# Shaping a nanobody against FlgB

The target was FlgB, a rod protein of the flagellar basal body, from a Planctomycetota bacterium; the sequence used may represent a single domain. The site was mostly helical, with exposed leucines and phenylalanines among polar and charged side chains.

Target sequence: MDDPRLTVLTRLMDVAVQRQQVHAGNLANVNTPGYKARALAFNDAFNQALDEQGLDRALAVRPEVYEPLATPADPDGNDVSSEREVAALAKNKLLFDTYSQLARGKMRLLNTAMTAAPGG

Starting nanobody: QVQLQESGGGLVQAGGSLRLSCAASGSNSIIAIMGWYRQAPGKLRELVAAINLVGFTAYADSVKGRFTISRDNAKNTVYLQMNSLKAEDTAVYYCNAMTLGALLLYEYWGQGTQVTVSS

Computed backbone of the complex, before any changes:
């Protein structure tokens, strides 16, 4: 219960699930007139809270959905790029897989090798 | 505070091959995912390939079967083997890494390396 690494990894997996829903929602609306693609902001707010207020406050940070307005809109005002949303989903899945593996401890050997300065 | 250094770009004829490298140096952060994005003139930056700590990969549909991403965790280096290059692969290729260090979550980008595929 008091392992801060496991707690943070669990939160990151939870945020990844929310990010998946955001990008899947964008794809579901690729043909919806006026729809603006959405993204999820989390990392900067989490990092700031951790630095300034500690882990309990950082874990309470809520992800924020916003409109990046980063892609050209169609004449109907829709700016969803299906290629970019599919890429975002794929990247998010790789992050989720990493967090899951670290949480299960399957990466203990790799972490030891990476942190133990392999003897030269 | 991770620094990403790309190398391996250049001019190559269509059908040819290039191998990009990106070495990460700096903090003792866990590098959860490394990958490559590209940006052609007048286009938005797009994912090309990514690889996580356990070796799971993702590829853009346009490069599947032609490009291979790999990772050397001991050197904190990611490679992109690009075979059967086409003119549409011409772009600046950027290395990307996402880290988890001391519970903090950061994303880093390289400066980019130009790949030009001549017809």
């Amino acid at each position: 219960m008091d392992d801060p690494r496991l707690t943070v990894l669990t939160r990151l997996m939870d945020v990844a699930v929310q990010r998946q829903q955001v990008h899947a929602g964008n794809l579901a609306n690729v043909n919806t007139p006026g729809y603006k693609a959405r993204a999820l902001a989390f990392n900067d707010a989490f990092n700031q809270a951790l630095d300034e207020q500690g882990l309990d406050r950082a874990l309470a940070v809520r992800p924020e959905v916003y409109e990046p307005l980063a892609t050209p809109a169609d004449p109907d005002g829709n700016d969803v790029s299906s290629e970019r949303e599919v890429a975002a989903l794929a990247k998010n899945k790789l992050l989720f897989d990493t967090y899951s593996q670290l949480a299960r401890g399957k990466m203990r050997l790799l972490n030891t090798a990476m942190t133990a300065a392999p003897g030269g | 505070q991770v620094q990403l250094q790309e190398s391996g770009g250049g001019l190559v004829q269509a059908g040819g091959s290039l191998r990009l490298s990106c070495a990460a140096s700096g903090s003792n952060s866990i590098i959860a995912i490394m990958g490559w994005y590209r940006q052609a003139p007048g286009k938005l930056r797009e994912l090309v390939a990514a690889i996580n700590l356990v070796g799971f990969t993702a590829y853009a549909d346009s490069v599947k079967g032609r490009f291979t991403i790999s990772r050397d965790n001991a050197k904190n280096t990611v490679y992109l083997q690009m075979n059967s290059l086409k003119a549409e692969d011409t772009a600046v290729y950027y290395c990307n890494a996402m880290t988890l260090g001391a519970l903090l979550l950061y994303e880093y980008w390289g400066q980019g390396t130009q790949v030009t595929v001549s017809s």

All structures and binding changes described here were predicted by a computational model, not observed experimentally. Numbering runs sequentially along each chain and follows no antibody scheme.

At the outset, the nanobody's CDR1 and CDR2 lay along the target helix carrying L94, L95 and T98. From CDR3, L105 sat among target L12, F42, N43 and F46, and E107 formed a salt bridge with target K91. The framework also took part, around target R84, A87 and K91. A script chose the mutations, applying each set to the current lead, initially this starting design.

## Round 1: A to V at position 102

Mutating A to V at position 102 was predicted to diminish binding sharply, and was discarded. This CDR3 alanine had grazed target L50, whereas valine grazed target R5. Over in CDR1, A32 lost its backbone hydrogen bond and packing with target T98, suggesting that the branched side chain disturbed how the loops sat.

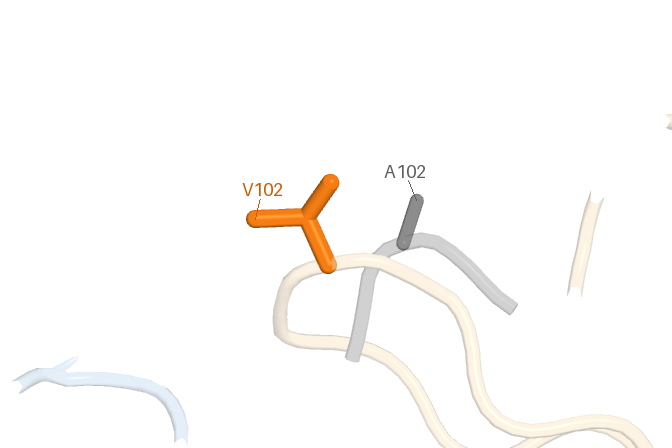
A to V at position 102, with the old side chain gray and the new one orange; target residues, blue in close-ups, were too distant to draw here. Dashes in these pictures mark polar contacts in a single prediction; the text goes by what most predictions agree on, which may be fewer bonds.

## Round 2: I to L at position 51, L to N at position 53

With I to L at position 51 and L to N at position 53, predicted affinity fell steeply, so neither was kept. Both CDR2 positions remained marginal, 51 near target L94 and 53 near target T98 and L102. Binder L105 lost its packing against target F46, but the contacts did little to explain so large a drop.

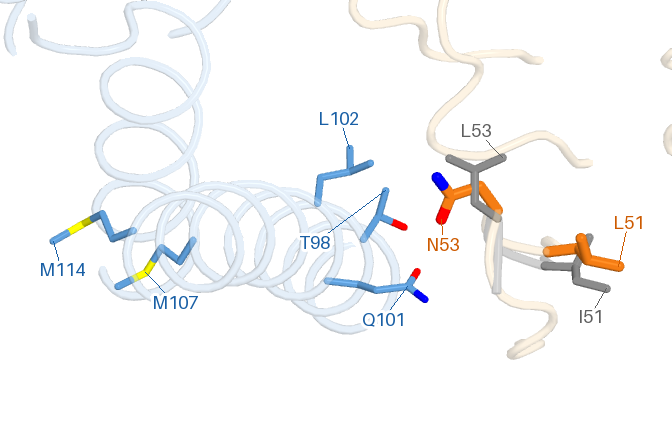
L to N at position 53 and I to L at position 51, with target T98, Q101, L102, M107 and M114.

## Round 3: V to F at position 54, L to G at position 104

The pairing of V to F at position 54 and L to G at position 104 improved the modelled interface and became the current lead. In CDR2, valine had reached only target Q101, while the larger ring also covered T98 and L102. Glycine gave up CDR3 packing against target N47 and L50, and binder A32 and F56 lost packing too. Broader coverage of the helix plausibly outweighed those losses, although neither mutation was tested alone.

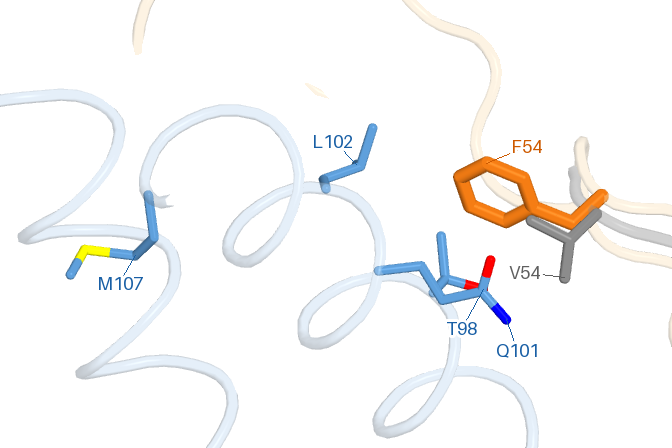
V to F at position 54, with target T98, Q101, L102 and M107.

## Round 4: T to D at position 57, M to A at position 98

Predicted affinity held roughly steady after T to D at position 57 and M to A at position 98, and the current lead stood. Position 57 only skimmed target L94 in either form. Alanine removed the CDR3 methionine's contact with target L95, and binder N52 stopped packing against target L94. The methionine apparently contributed little.

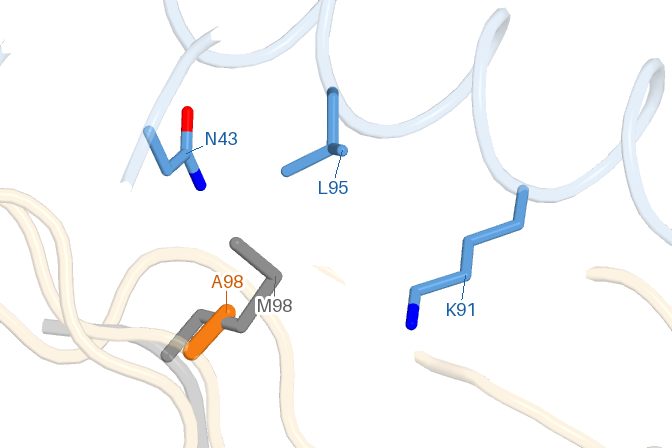
M to A at position 98, with target N43, K91 and L95.

## Round 5: N to A at position 52, G to Y at position 101

Combining N to A at position 52 with G to Y at position 101 made little difference to predicted binding, and the pair was dropped. Binder N52 had rested against target L94 and hydrogen-bonded to T98, and the glycine's backbone had bonded to target R5. These interactions disappeared and so seemed dispensable, though new packing of binder M98 against target K91 may have compensated.

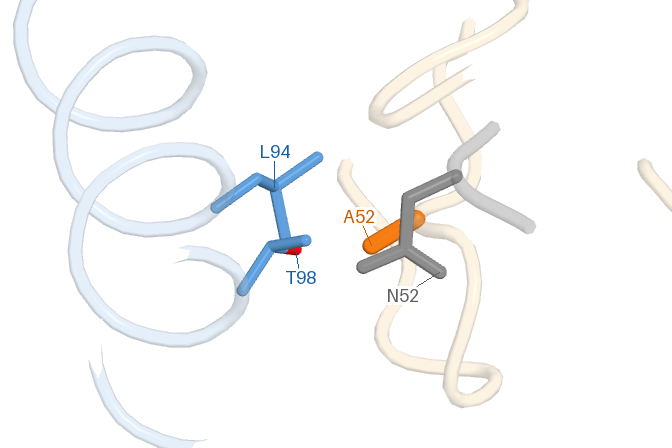
N to A at position 52, with target L94 and T98.

## Round 6: M to N at position 98

On its own, M to N at position 98 was predicted to boost binding and was carried forward. Packing against target L95 gave way to a hydrogen bond with target K91. Binder N96 also gained a hydrogen bond to that lysine, and binder I33 packed against it. An amide oxygen is a good partner for an ammonium group, so the gain probably came from better satisfying the lysine.

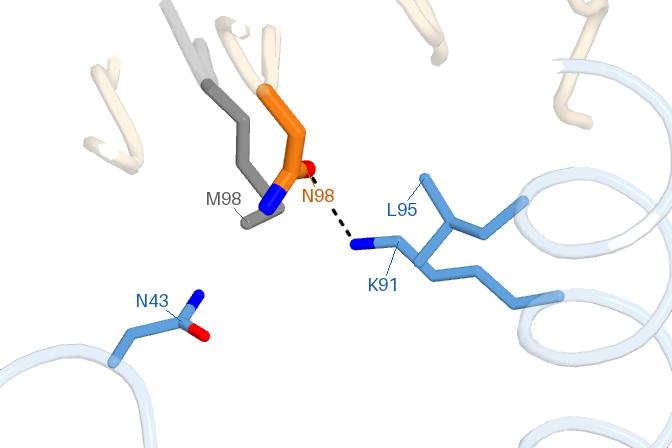
M to N at position 98, with target N43, K91 and L95.

## Round 7: A to K at position 50

The mutation A to K at position 50 made the nanobody far less likely to bind, by the model, and was rejected. The alanine had lain just within reach of target L94. With lysine, the nanobody adopted a different pose, the new side chain lying against target M107 and hydrogen-bonding to its backbone. The original arrangement probably had no room for a long, charged residue here.

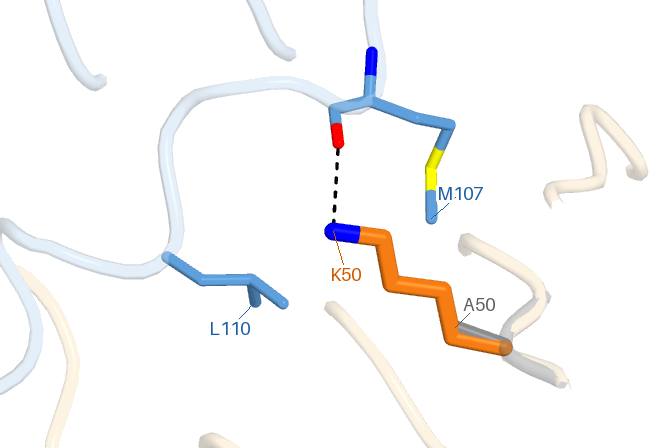
A to K at position 50, with the old binder overlaid on the new pose beside target M107 and L110.

## Round 8: A to S at position 32, L to I at position 53, F to I at position 54

After A to S at position 32, L to I at position 53 and F to I at position 54, the modelled interface deteriorated, leaving the current lead in place. Serine added packing against target T98, but binder I53 no longer reached target L110. Binder I54 touched target D97 and Q101, leaving T98 and L102, and binder N96 lost its bond to target K91. Losing the ring was a plausible cause, though not an isolated one.

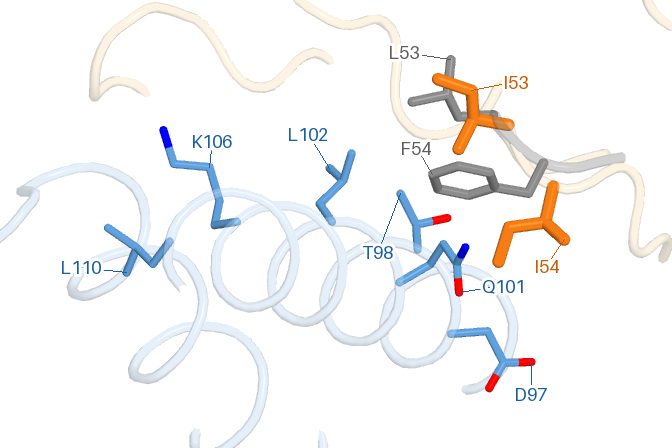
F to I at position 54 and L to I at position 53, with target D97, T98, Q101, L102 and L110.

## Round 9: I to A at position 51, L to P at position 100

Together, I to A at position 51 and L to P at position 100 were predicted to diminish binding and were set aside. Locally little changed, as position 51 stayed peripheral and proline kept the leucine's contact with target Y99. Elsewhere, hydrogen bonds from binder A32 to target T98 and from binder N52 to the target L94 backbone vanished, as did packing of binder F54 against T98. A cavity beneath CDR2 or a stiffer CDR3 might have shifted the loops.

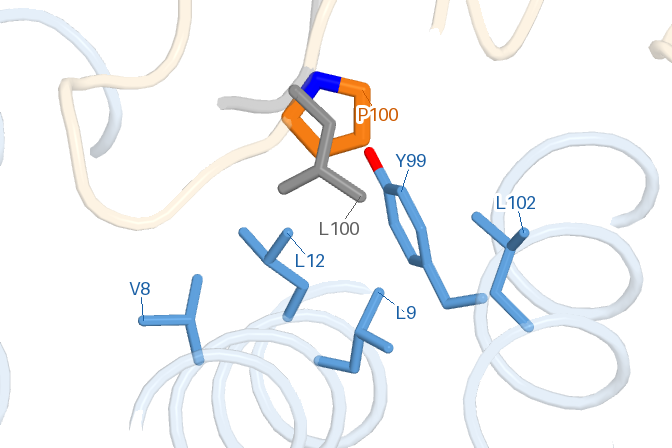
L to P at position 100, with target V8, L9, L12, Y99 and L102.

## Round 10: I to F at position 51, Y to Q at position 106

With I to F at position 51 and Y to Q at position 106, the design was about as likely to bind, by the model, and was not adopted. Even phenylalanine only brushed target L94, and glutamine gave up the tyrosine's packing against target N47. New contacts from binder I30 and L53 to target L102 may have offset this and other losses, including the bond from binder N96 to target K91.

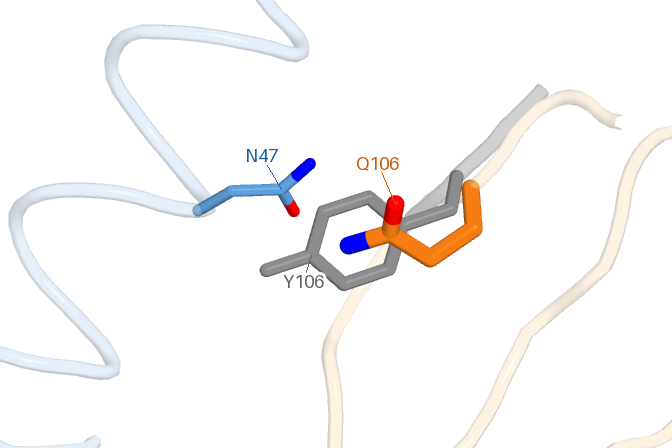
Y to Q at position 106, with target N47.

## Round 11: A to V at position 32, G to H at position 104, L to Q at position 105

The mutations A to V at position 32, G to H at position 104 and L to Q at position 105 left predicted affinity about level, and none was retained. Valine traded a backbone hydrogen bond to target T98 for packing. Histidine lay against target N47 and L50 and bonded to D51. Glutamine lost target F42 but preserved the leucine's other contacts, perhaps because its methylenes could partly stand in for a hydrophobic side chain.

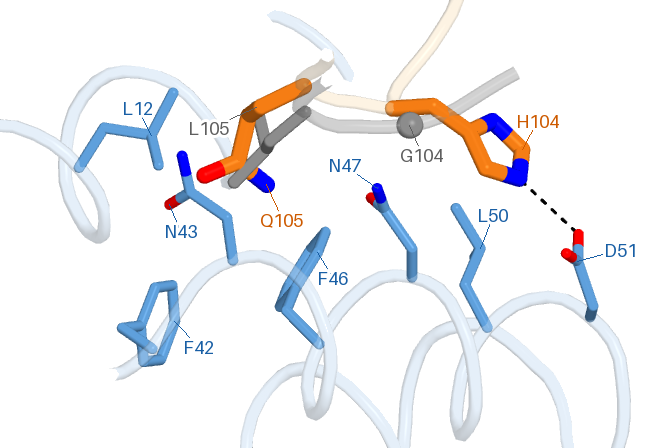
L to Q at position 105 and G to H at position 104, with target L12, F42, N43, F46, N47, L50 and D51.

## Round 12: I to V at position 33, L to I at position 53, L to D at position 103

On introducing I to V at position 33, L to I at position 53 and L to D at position 103, predicted affinity rose, and all three entered the current lead. Valine kept target L94 and L95 but released K91. Isoleucine lost target L110 and scarcely met T98, while aspartate only skirted target N47 and L50. Binder A32 also lost its backbone bond to target T98. These thinner contacts did not explain the gain, though replacing a largely idle leucine with a readily solvated aspartate may have helped.

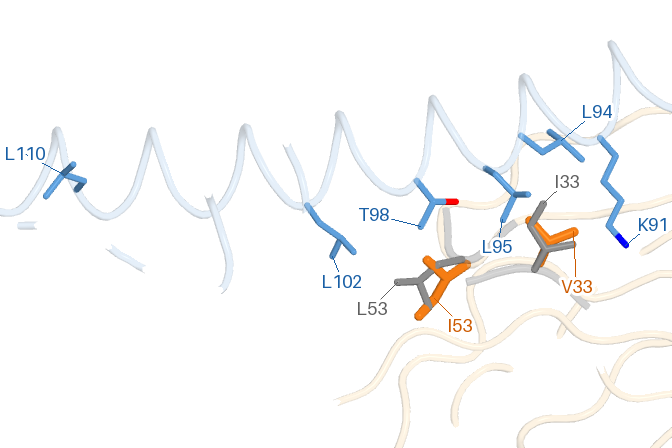
I to V at position 33 and L to I at position 53, with target K91, L94, L95, T98, L102 and L110.

## Round 13: Y to S at position 106

Changing Y to S at position 106 had essentially no effect on predicted binding, so tyrosine stayed. Serine made only glancing contact with target N47, where the ring had packed, and nothing else changed. That packing therefore seemed to be worth little.

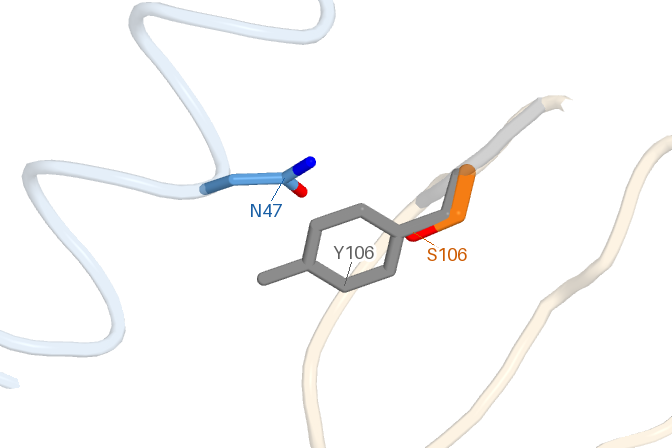
Y to S at position 106, with target N47.

## Round 14: G to R at position 104, L to T at position 105

With G to R at position 104 and L to T at position 105, the modelled interface deteriorated badly, and both were discarded. Arginine added packing against target N47 and L50 and a salt bridge to D51. Threonine hydrogen-bonded to target N43 and kept the backbone bond to N47, but no longer covered L12, F42 or F46. The new polar interactions probably could not repay the loss of that hydrophobic patch.

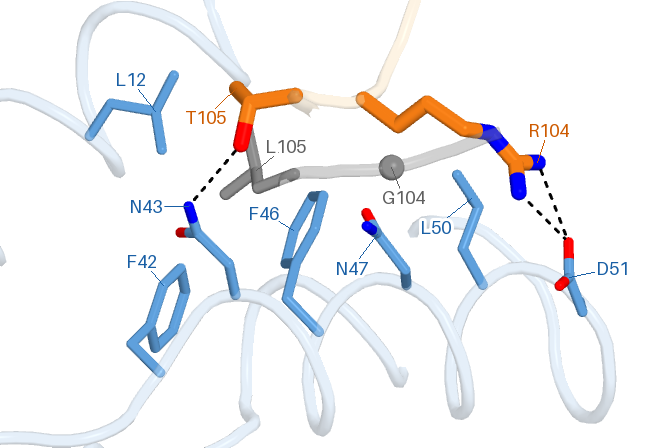
L to T at position 105 and G to R at position 104, with target L12, F42, N43, F46, N47, L50 and D51.

## Round 15: L to Y at position 100, E to Y at position 107

The combination of L to Y at position 100 and E to Y at position 107 was predicted to diminish binding greatly and went no further. The pose changed, with position 100 leaving target Y99 for R5, L9, L12 and L102. Position 107 lost its salt bridge to target K91 and met M114, A116 and G119 at the target's C terminus. Removing the charge pair may have unseated the nanobody, as may the added bulk.

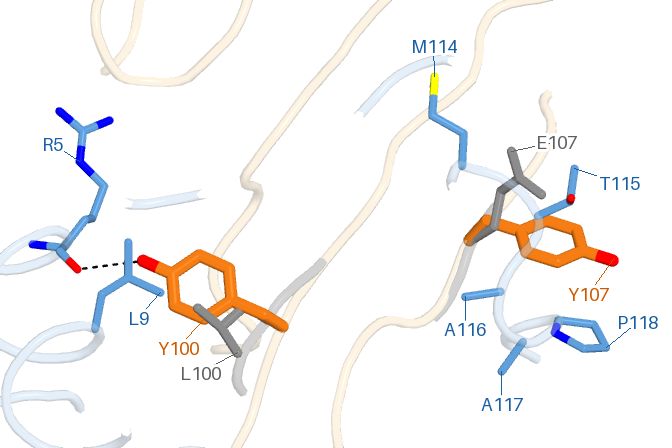
L to Y at position 100 and E to Y at position 107, with the old binder overlaid on the new pose near target R5, L9, M114 and A116.

## Round 16: N to E at position 98, L to F at position 105, E to G at position 107

Following N to E at position 98, L to F at position 105 and E to G at position 107, predicted affinity fell, and the current lead remained. The salt bridge to target K91 moved from binder position 107 to 98, replacing the asparagine's hydrogen bond. Phenylalanine retained target L12 and F46 and reached V8, but lost F42 and N43. Either a less well satisfied lysine or a poorer fit of the ring could have been responsible.

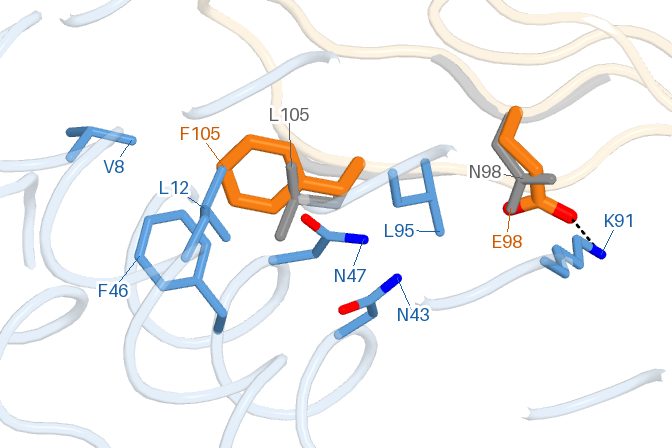
L to F at position 105 and N to E at position 98, with target V8, L12, N43, F46, N47, K91 and L95.

## Round 17: A to G at position 32, L to M at position 105, Y to F at position 106

Making A to G at position 32, L to M at position 105 and Y to F at position 106 left the modelled interface about as good as before, without displacing the current lead. Glycine loosened the contact with target T98, and phenylalanine packed against target N47 as tyrosine had. Methionine reproduced all the leucine's contacts, consistent with a flexible, nonpolar side chain suiting this patch.

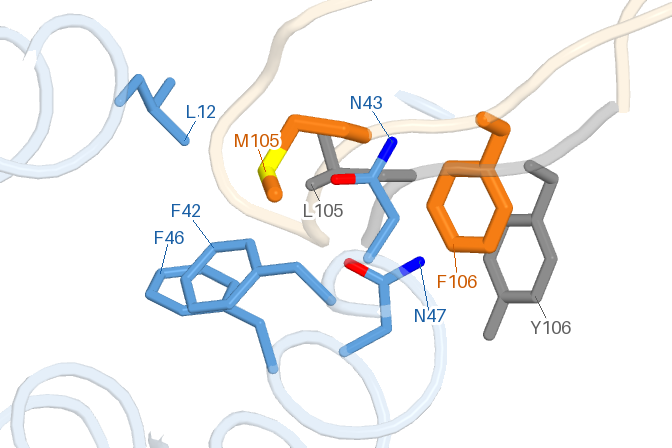
L to M at position 105 and Y to F at position 106, with target L12, F42, N43, F46 and N47.

## The final design

The best design emerged in round 12 and carried V33, I53, F54, N98, D103 and G104. By the model, it was far more likely to bind than the starting nanobody, and its interface was predicted with confidence.

Final sequence: QVQLQESGGGLVQAGGSLRLSCAASGSNSIIAVMGWYRQAPGKLRELVAAINIFGFTAYADSVKGRFTISRDNAKNTVYLQMNSLKAEDTAVYYCNANTLGADGLYEYWGQGTQVTVSS

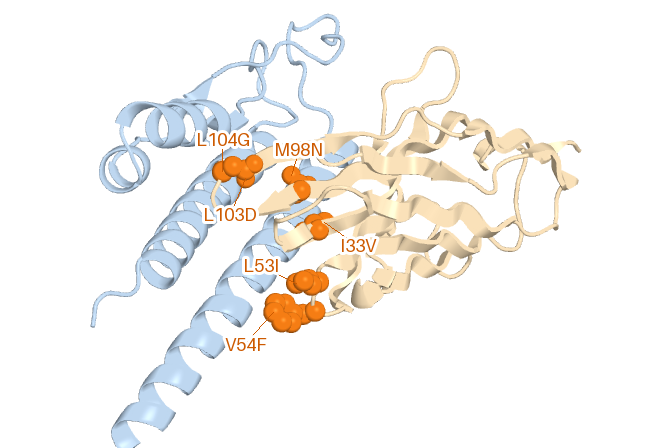
The whole final complex, with the target pale blue, the binder pale orange and side chains that differ from the start as orange spheres.

## What this target wanted from a binder

The predictions favored polar partners around target K91: hydrogen bonds from binder Y37, N96 and N98, and a salt bridge from E107. Asparagine at position 98 was the only gain traced to a single mutation.

They also favored covering the target's nonpolar surfaces. Binder position 105 suited leucine or methionine against target L12, F42 and F46, with its backbone bonded to N47; glutamine was tolerated in one combination. On the other helical surface, an aromatic ring at binder position 54 appeared to suit target T98, Q101 and L102, while an aliphatic residue at 33 covered target L94 and L95. Framework L44, R45 and L47 met the target around R84 and A87 but were never varied. Binder positions 52 and 106 were forgiving, and 103 and 104 did not need hydrophobic bulk.

The predictions argued against lysine at binder position 50 and valine at 102. With less certainty, because other mutations came along, they also disfavored asparagine at 53, proline or tyrosine at 100, threonine or phenylalanine at 105, and removing the acid at 107. Extra contacts at the rim did not rescue designs that had abandoned the hydrophobic patch or the lysine.